User: A tryptophan stands in a loop beside a helical surface of YwzG, a putative bacterial DNA-binding protein. What makes a nanobody suit this target? Here are the sequences.

Target: MRITKDLVAASATPLVLGILAEGQSYGYAILRQVDELSGGQLEWTEGLLYPLLHRLERLGHVDSAWETPDGGRRRKYYRITEQGRAELAAQRQQWAAVVETLRGVWSATQFVRPMPALLWEVGG

Starting nanobody: QVQLQESGGGLVQAGGSLRLSCVASGRTDGLNMMVWFRQAPGKERKFVAAIEDGDTDYAESVKGRFTISRDNAKNTVHLQMNSLKPEDTAVYYCHSVDFEKFEEYWGKGTQVTVSS

Folding the sequences together gives this model.
């Protein structure tokens, strides 16, 4: 299943920040992890990721440095900042609220009754 | 609905200079960042330079030699390439992203060849 562009766009920032909250990383590794976590359903490319990382750095949510670990390839590593952790926390709370709201509505719509309004009780 | 067209590539001797241009046409009002990538023969496409709202970023291999600039009035981005080396030989691609739609646009590329 291919996830729509609107949902990919809405989830991009919390995905990158969530990955970086577990430790610093670099562009190719971030792409691979998104592909593995989503089972290929989020279609990310270098052309989308690198500009997003640049924007997140400009906004102060991540910072970066060039490193050559163990004499390997020189790579630009990204790290989440304190401001980025605050943004991730805010995003996690908002996404949780949206998911719980949708789950409630979807469960209610499967109920078969003559009076659908009785399925929806706020105090319940 | 966005088209990117590169120009300015060509053959140049090591130590020389070239100026690449990329003109954006179509619905360009959502394009926040303009980027140059390059792809050397047999290698993967690599980041070169980016510009967004006057903020610039460069790959380490080109820092100090290349300069990216943008003319918003003409929807054009430039890459001034100085002190060119044979390892700069590649097809150079103009790239842009609409972050609201999460869409990317690519030009067809322009060949830069640096001879020793």
């Amino acid at each position: 299943m291919r996830i729509t562009k609107d949902l990919v766009a809405a989830s991009a920032t919390p995905l990158v920040l969530g990955i970086l909250a577990e430790g610093q990383s670099y562009g190719y590794a971030i792409l691979r992890q998104v592909d593995e976590l989503s089972g290929g359903q989020l279609e990310w490319t270098e052309g989308l990721l690198y500009p997003l990382l640049h924007r997140l750095e400009r906004l102060g949510h991540v910072d970066s440095a060039w490193e050559t670990p163990d004499g390997g390839r020189r790579r630009k590593y990204y790290r989440i900042t304190e401001q980025g952790r605050a943004e991730l926390a805010a995003q996690r709370q908002q996404w949780a609220a949206v998911v719980e709201t949708l789950r409630g509505v979807w469960s209610a719509t499967q109920f078969v009754r003559p009076m659908p309004a009785l399925l929806w009780e706020v105090g319940g | 609905q966005v088209q990117l067209q590169e120009s300015g590539g060509g053959l140049v001797q090591a130590g020389g200079s070239l100026r690449l241009s990329c003109v954006a046409s179509g619905r360009t009002d959502g394009l926040n960042m303009m980027v140059w990538f390059r792809q050397a023969p047999g290698k993967e496409r690599k980041f070169v330079a980016a510009i967004e709202d006057g903020d610039t970023d460069y790959a380490e291999s080109v820092k100090g030699r290349f300069t990216i600039s943008r003319d918003n009035a003409k929807n054009t981005v430039h890459l001034q390439m100085n002190s060119l080396k044979p390892e700069d030989t590649a097809v150079y691609y103009c790239h842009s992203v609409d972050f609201e739609k999460f869409e990317e646009y690519w030009g067809k590329g322009t060949q830069v060849t640096v001879s020793s």

Expert: That can be worked out by comparing each candidate with the reference, the best design so far. All structures and binding outcomes here come from computation, not measurement. Numbering runs sequentially along each chain, without an antibody scheme. The first reference is the starting nanobody, which has no reliable modelled pose.

User: What happens with M33I in CDR1 and D55H in CDR2?

Expert: The pair is predicted to be tolerated, ranking about level with the reference, which stays. I33 rests against the target's P51 and H54, and H55 against its R58, but these contacts bring no clear advantage.

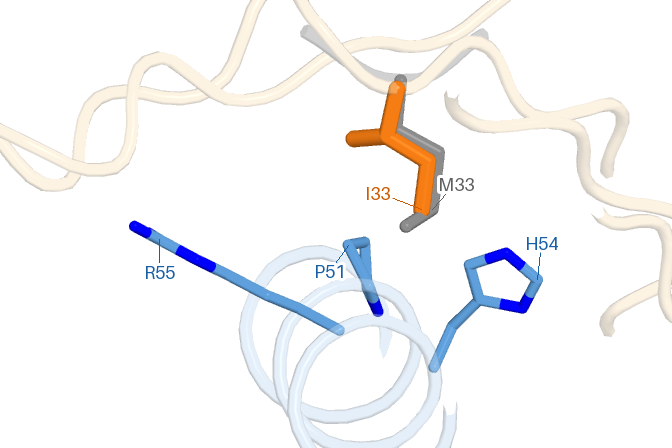
M33I near target P51, H54 and R55, with the old side chain gray, the new one orange and target residues blue. Throughout, dashed lines are the polar contacts of just the one model drawn; the text goes by what most predictions agree on, which may be fewer bonds.

User: How about reversing a charge in CDR3 with E103K?

Expert: It ranks worse. Neither version docks convincingly, so contacts cannot explain the drop.

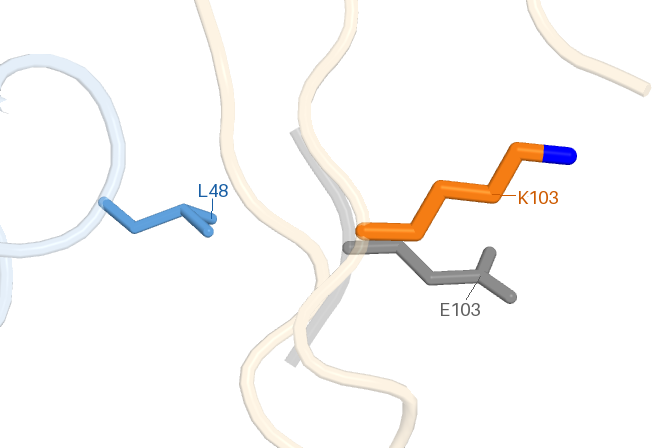
E103K near target L48.

User: And H95W with F99Q, both in CDR3?

Expert: The predicted effect is negative. One mutation adds aromatic bulk and the other trades a ring for an amide, but the pose stays uncertain and neither can be singled out.

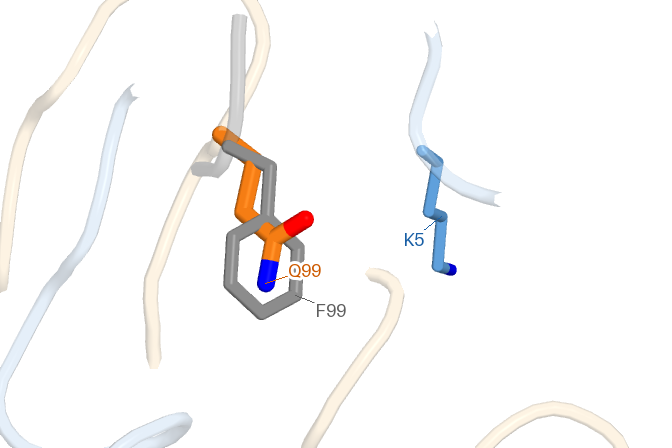
F99Q near target K5, with the old binder laid onto the new pose.

User: What about N32R in CDR1 with D57K in CDR2?

Expert: This candidate is predicted to bind worse. Added positive charge might suit an arginine-bearing surface poorly, though there is no dependable pose to support that guess.

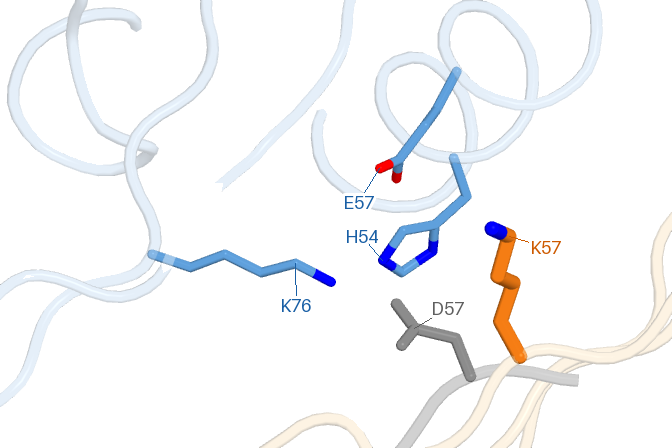
D57K near target H54, E57 and K76.

User: Does adding just a hydroxyl, with F99Y, matter?

Expert: It is predicted to weaken binding. The placement is again too uncertain to show why, and the starting design remains the reference.

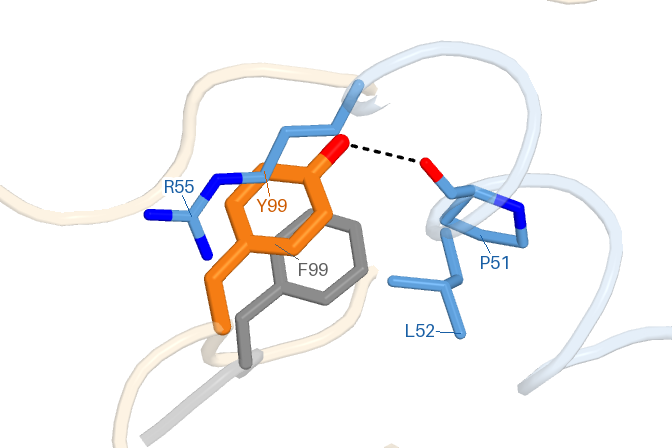
F99Y near target P51, L52 and R55.

User: What do F102W and E104D do in CDR3?

Expert: They are predicted to strengthen binding greatly, and both carry forward into a new reference. A well-defined pose appears. W102 nestles among the target's V8, A9, A12, L48, L52 and the loop tryptophan, W44, and hydrogen-bonds to the backbone of target E43. D104 lies against target G47 and L48.

An indole suits such a spot because it offers both a broad nonpolar face and an NH donor. Since the mutations arrive together, though, this candidate cannot divide the credit.

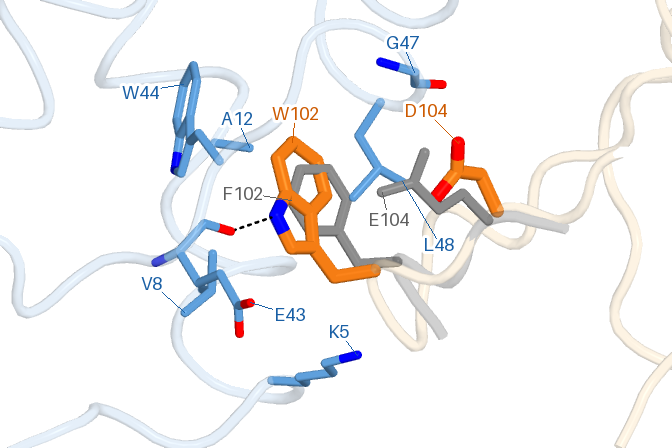
F102W and E104D with target K5, V8, A12, E43, W44, G47 and L48.

User: How does D55S fare in CDR2?

Expert: It is predicted to be advantageous and joins the reference. D55 touches target R58 and forms a salt bridge with it, while serine keeps only the touch. A salt bridge from framework E44 to target R73 also disappears. These losses do not explain the gain, but they show that a modelled charge pair is not always worth keeping.

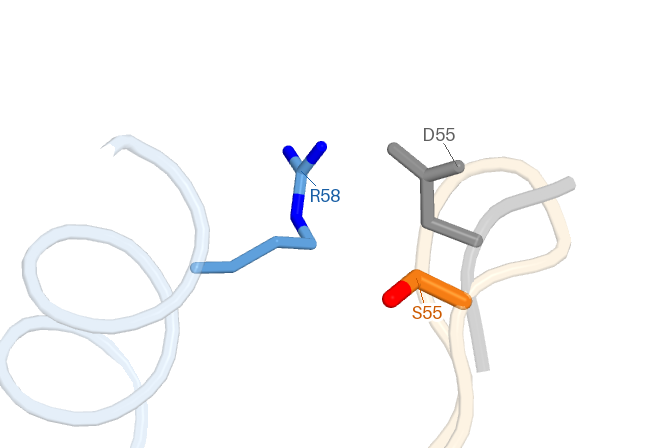
D55S beside target R58.

User: What does F99Y do in this background?

Expert: It ranks far worse. F99 sits against the target's P51, L52 and R55, whereas with tyrosine the binder has no reliable pose. The snug, largely nonpolar spot probably accommodates an extra hydroxyl badly.

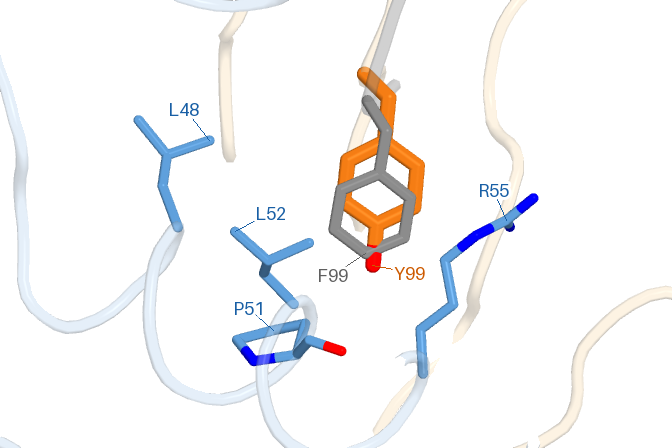
F99Y with target L48, P51, L52 and R55.

User: And D53F, in CDR2?

Expert: The predicted effect is negative. D53 forms a salt bridge with target R58, and phenylalanine finds no lasting contact in exchange. Unlike the aspartate at binder position 55, this one seems useful.

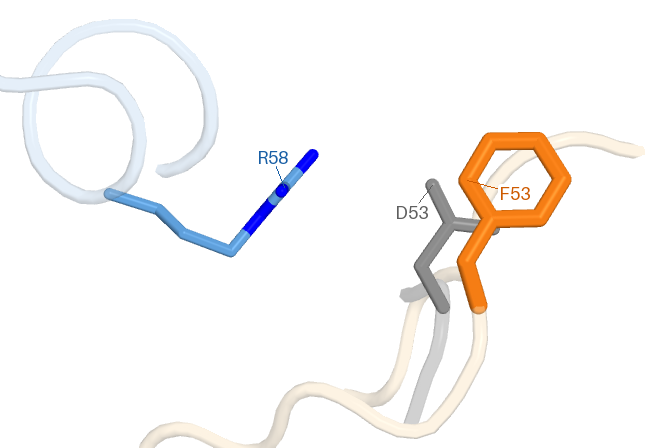
D53F near target R58.

User: What about E52Q with S55F in the same loop?

Expert: The candidate is predicted to bind far worse. The binder's E52 forms salt bridges with target R55 and R58. Glutamine, similar in shape but neutral, still leans on R55 but makes neither bridge. F55 touches R58, as serine does. Lost charge pairing is a plausible cause, although the bulky ring may contribute.

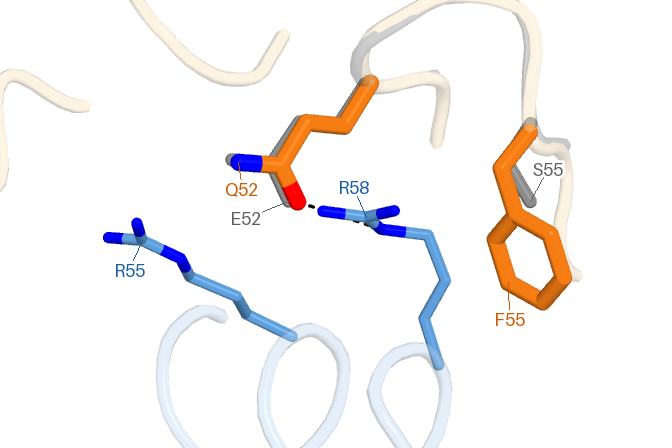
E52Q and S55F with target R55 and R58.

User: What if W102F restores the original phenylalanine?

Expert: That is predicted to be severely damaging. The tryptophan's hydrophobic contacts and its hydrogen bond to target E43 give way to an uncertain pose. D104 is still present, so this isolates W102 as necessary to the modelled interface. Phenylalanine is smaller and has no side-chain donor, and either shortfall could matter.

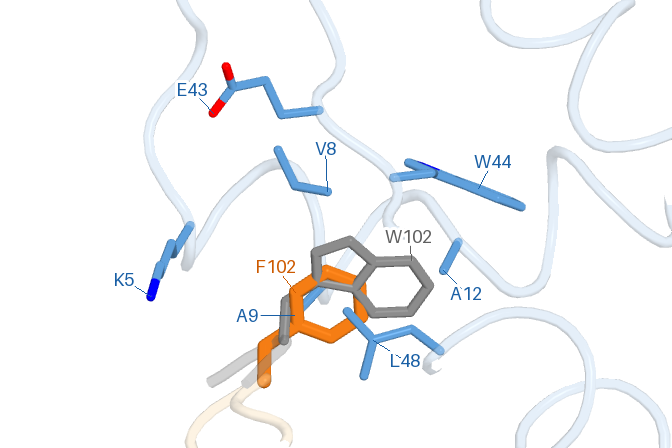
W102F with target K5, V8, A9, A12, E43, W44 and L48.

User: How does M33T do in CDR1?

Expert: It ranks much worse. Methionine reaches across the target's P51, H54 and R55, while threonine reaches only P51. Elsewhere, the binder's N32 meets target R55, D53 settles against R58, and the S55 backbone hydrogen-bonds to H54, but D104 leaves target G47.

The new contacts evidently do not compensate. A larger nonpolar side chain seems to suit this position, which also fits isoleucine being tolerated in the earlier pair.

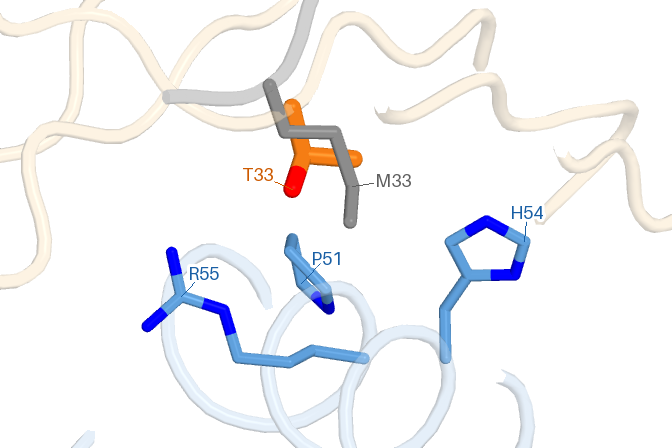
M33T with target P51, H54 and R55.

User: What is the effect of D57S in CDR2?

Expert: The predicted effect is positive, and this candidate becomes the reference. Aspartate both presses against target H54 and hydrogen-bonds to it, while serine keeps just the hydrogen bond. A small neutral partner may supply that bond at a lower cost in shed water, though the contacts alone do not establish this.

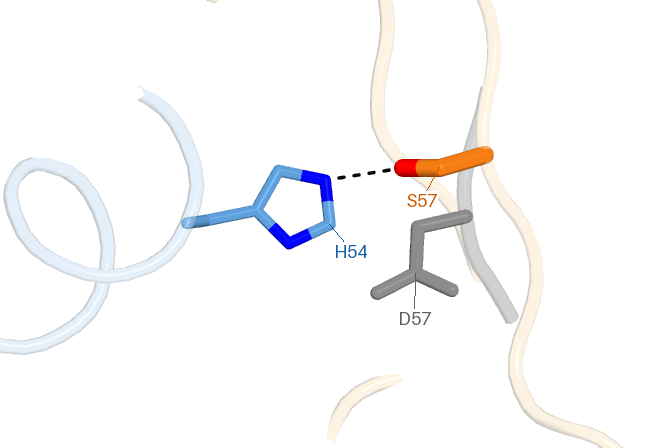
D57S beside target H54.

User: And E52M together with S57A?

Expert: They are predicted to weaken binding sharply. M52 stays against target R58 but cannot form glutamate's salt bridges to R55 and R58. A57 lacks the hydroxyl that bonds to target H54 and hardly grazes it, and framework F47 loses that histidine too. With polar interactions gone at both positions, the blame cannot be divided.

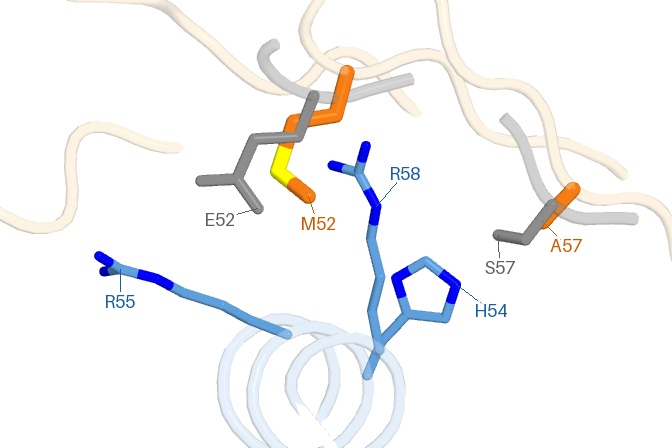
E52M and S57A with target H54, R55 and R58.

User: What about S57H with D104Q?

Expert: The pair ranks far worse. H57 swaps serine's hydrogen bond to target H54 for packing against H54 and R58. Q104 keeps aspartate's contacts with target G47 and L48 and adds a hydrogen bond to T45. The lost bond or the larger side chains may outweigh these additions, but neither mutation is tested alone.

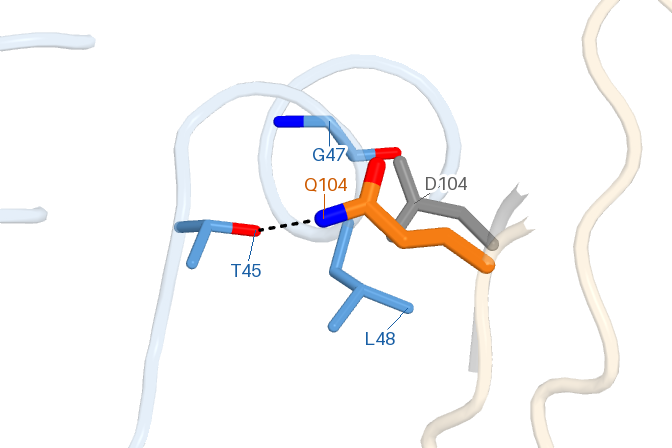
D104Q with target T45, G47 and L48.

User: How do E52I and S55T fare?

Expert: The predicted effect is strongly negative. I52 touches target R55 without any salt bridge, while T55 contacts R58 as serine does. Glutamine, methionine and isoleucine at binder position 52 all lose the charge pairing and all accompany large drops. That points to the carboxylate, although each comes with a second mutation.

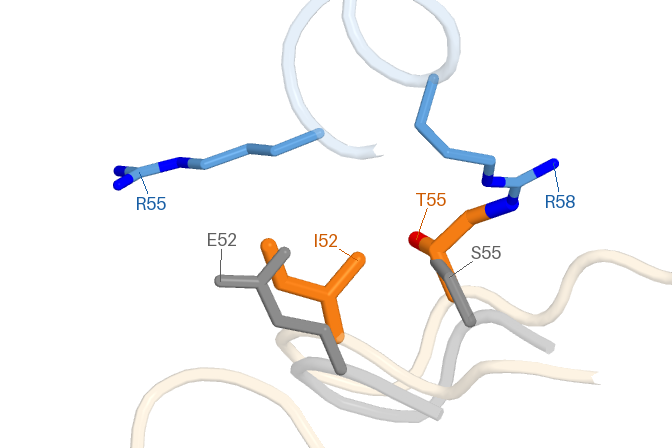
E52I and S55T with target R55 and R58.

User: What if N32S accompanies F99Y?

Expert: The candidate is predicted to bind much worse. Binder residue 32 only brushes target R55 either way. Y99 keeps phenylalanine's contacts, adds target L48, and hydrogen-bonds to the backbone of target L48 and L52. However, W102 loses its contact with that same L52. Tyrosine may be crowding the tryptophan, and its poor showing alone makes it the likelier cause.

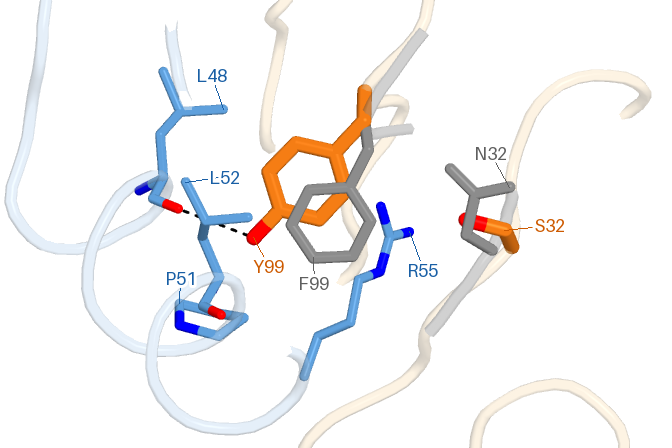
F99Y and N32S with target L48, P51, L52 and R55.

User: And W102F, now that S57 is in place?

Expert: It is again predicted to be highly damaging. Without the indole packed around target W44 and bonded to the E43 backbone, no trustworthy pose remains. The serine in CDR2 does not make up for it.

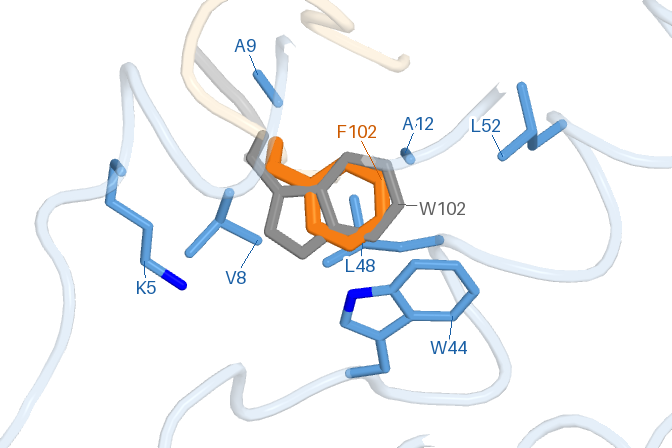
W102F with target K5, V8, A9, A12, W44, L48 and L52.

User: Which design comes out best overall?

Expert: The reference carrying D55S, D57S, F102W and E104D. It ranks far better than the start and has a confidently predicted interface.

Final nanobody: QVQLQESGGGLVQAGGSLRLSCVASGRTDGLNMMVWFRQAPGKERKFVAAIEDGSTSYAESVKGRFTISRDNAKNTVHLQMNSLKPEDTAVYYCHSVDFEKWEDYWGKGTQVTVSS

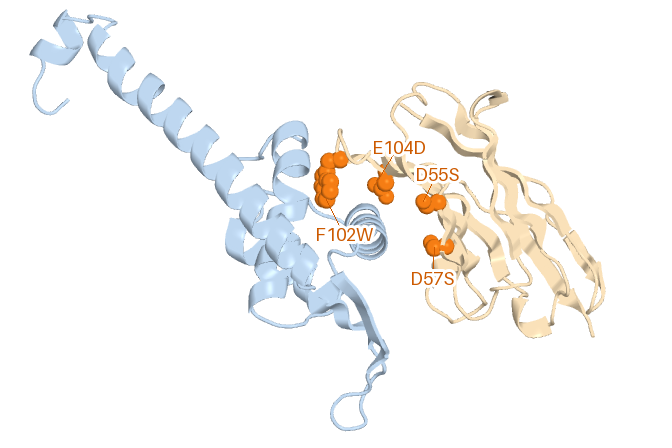
The whole final complex, with the target pale blue, the binder pale orange and side chains that differ from the start as orange spheres.

User: So what does this target want from a binder?

Expert: The predictions favor a hydrophobic CDR3 anchor with polar support from CDR2. Tryptophan at binder position 102 fills the patch formed by target V8, A9, A12, W44, L48 and L52 and bonds to the E43 backbone. Phenylalanine at 99 covers target P51, L52 and R55, and methionine at 33 spans P51, H54 and R55.

In CDR2, they favor glutamate at 52 to pair with target R55 and R58, and aspartate kept at 53. Serine is preferred at 55, beside target R58, and at 57, where it hydrogen-bonds to H54.

The binder's H95 bonds to the backbone of target G47, V97 meets P51, framework F47 meets H54, E103 meets K5, and D104 lies on G47 and L48. Their individual contributions are less certain.

The predictions argue against phenylalanine at 102 or 53, tyrosine at 99, threonine at 33 and, less directly, a neutral residue at 52. Extra contacts alone are a poor guide, since several candidates gain hydrogen bonds and still rank far worse.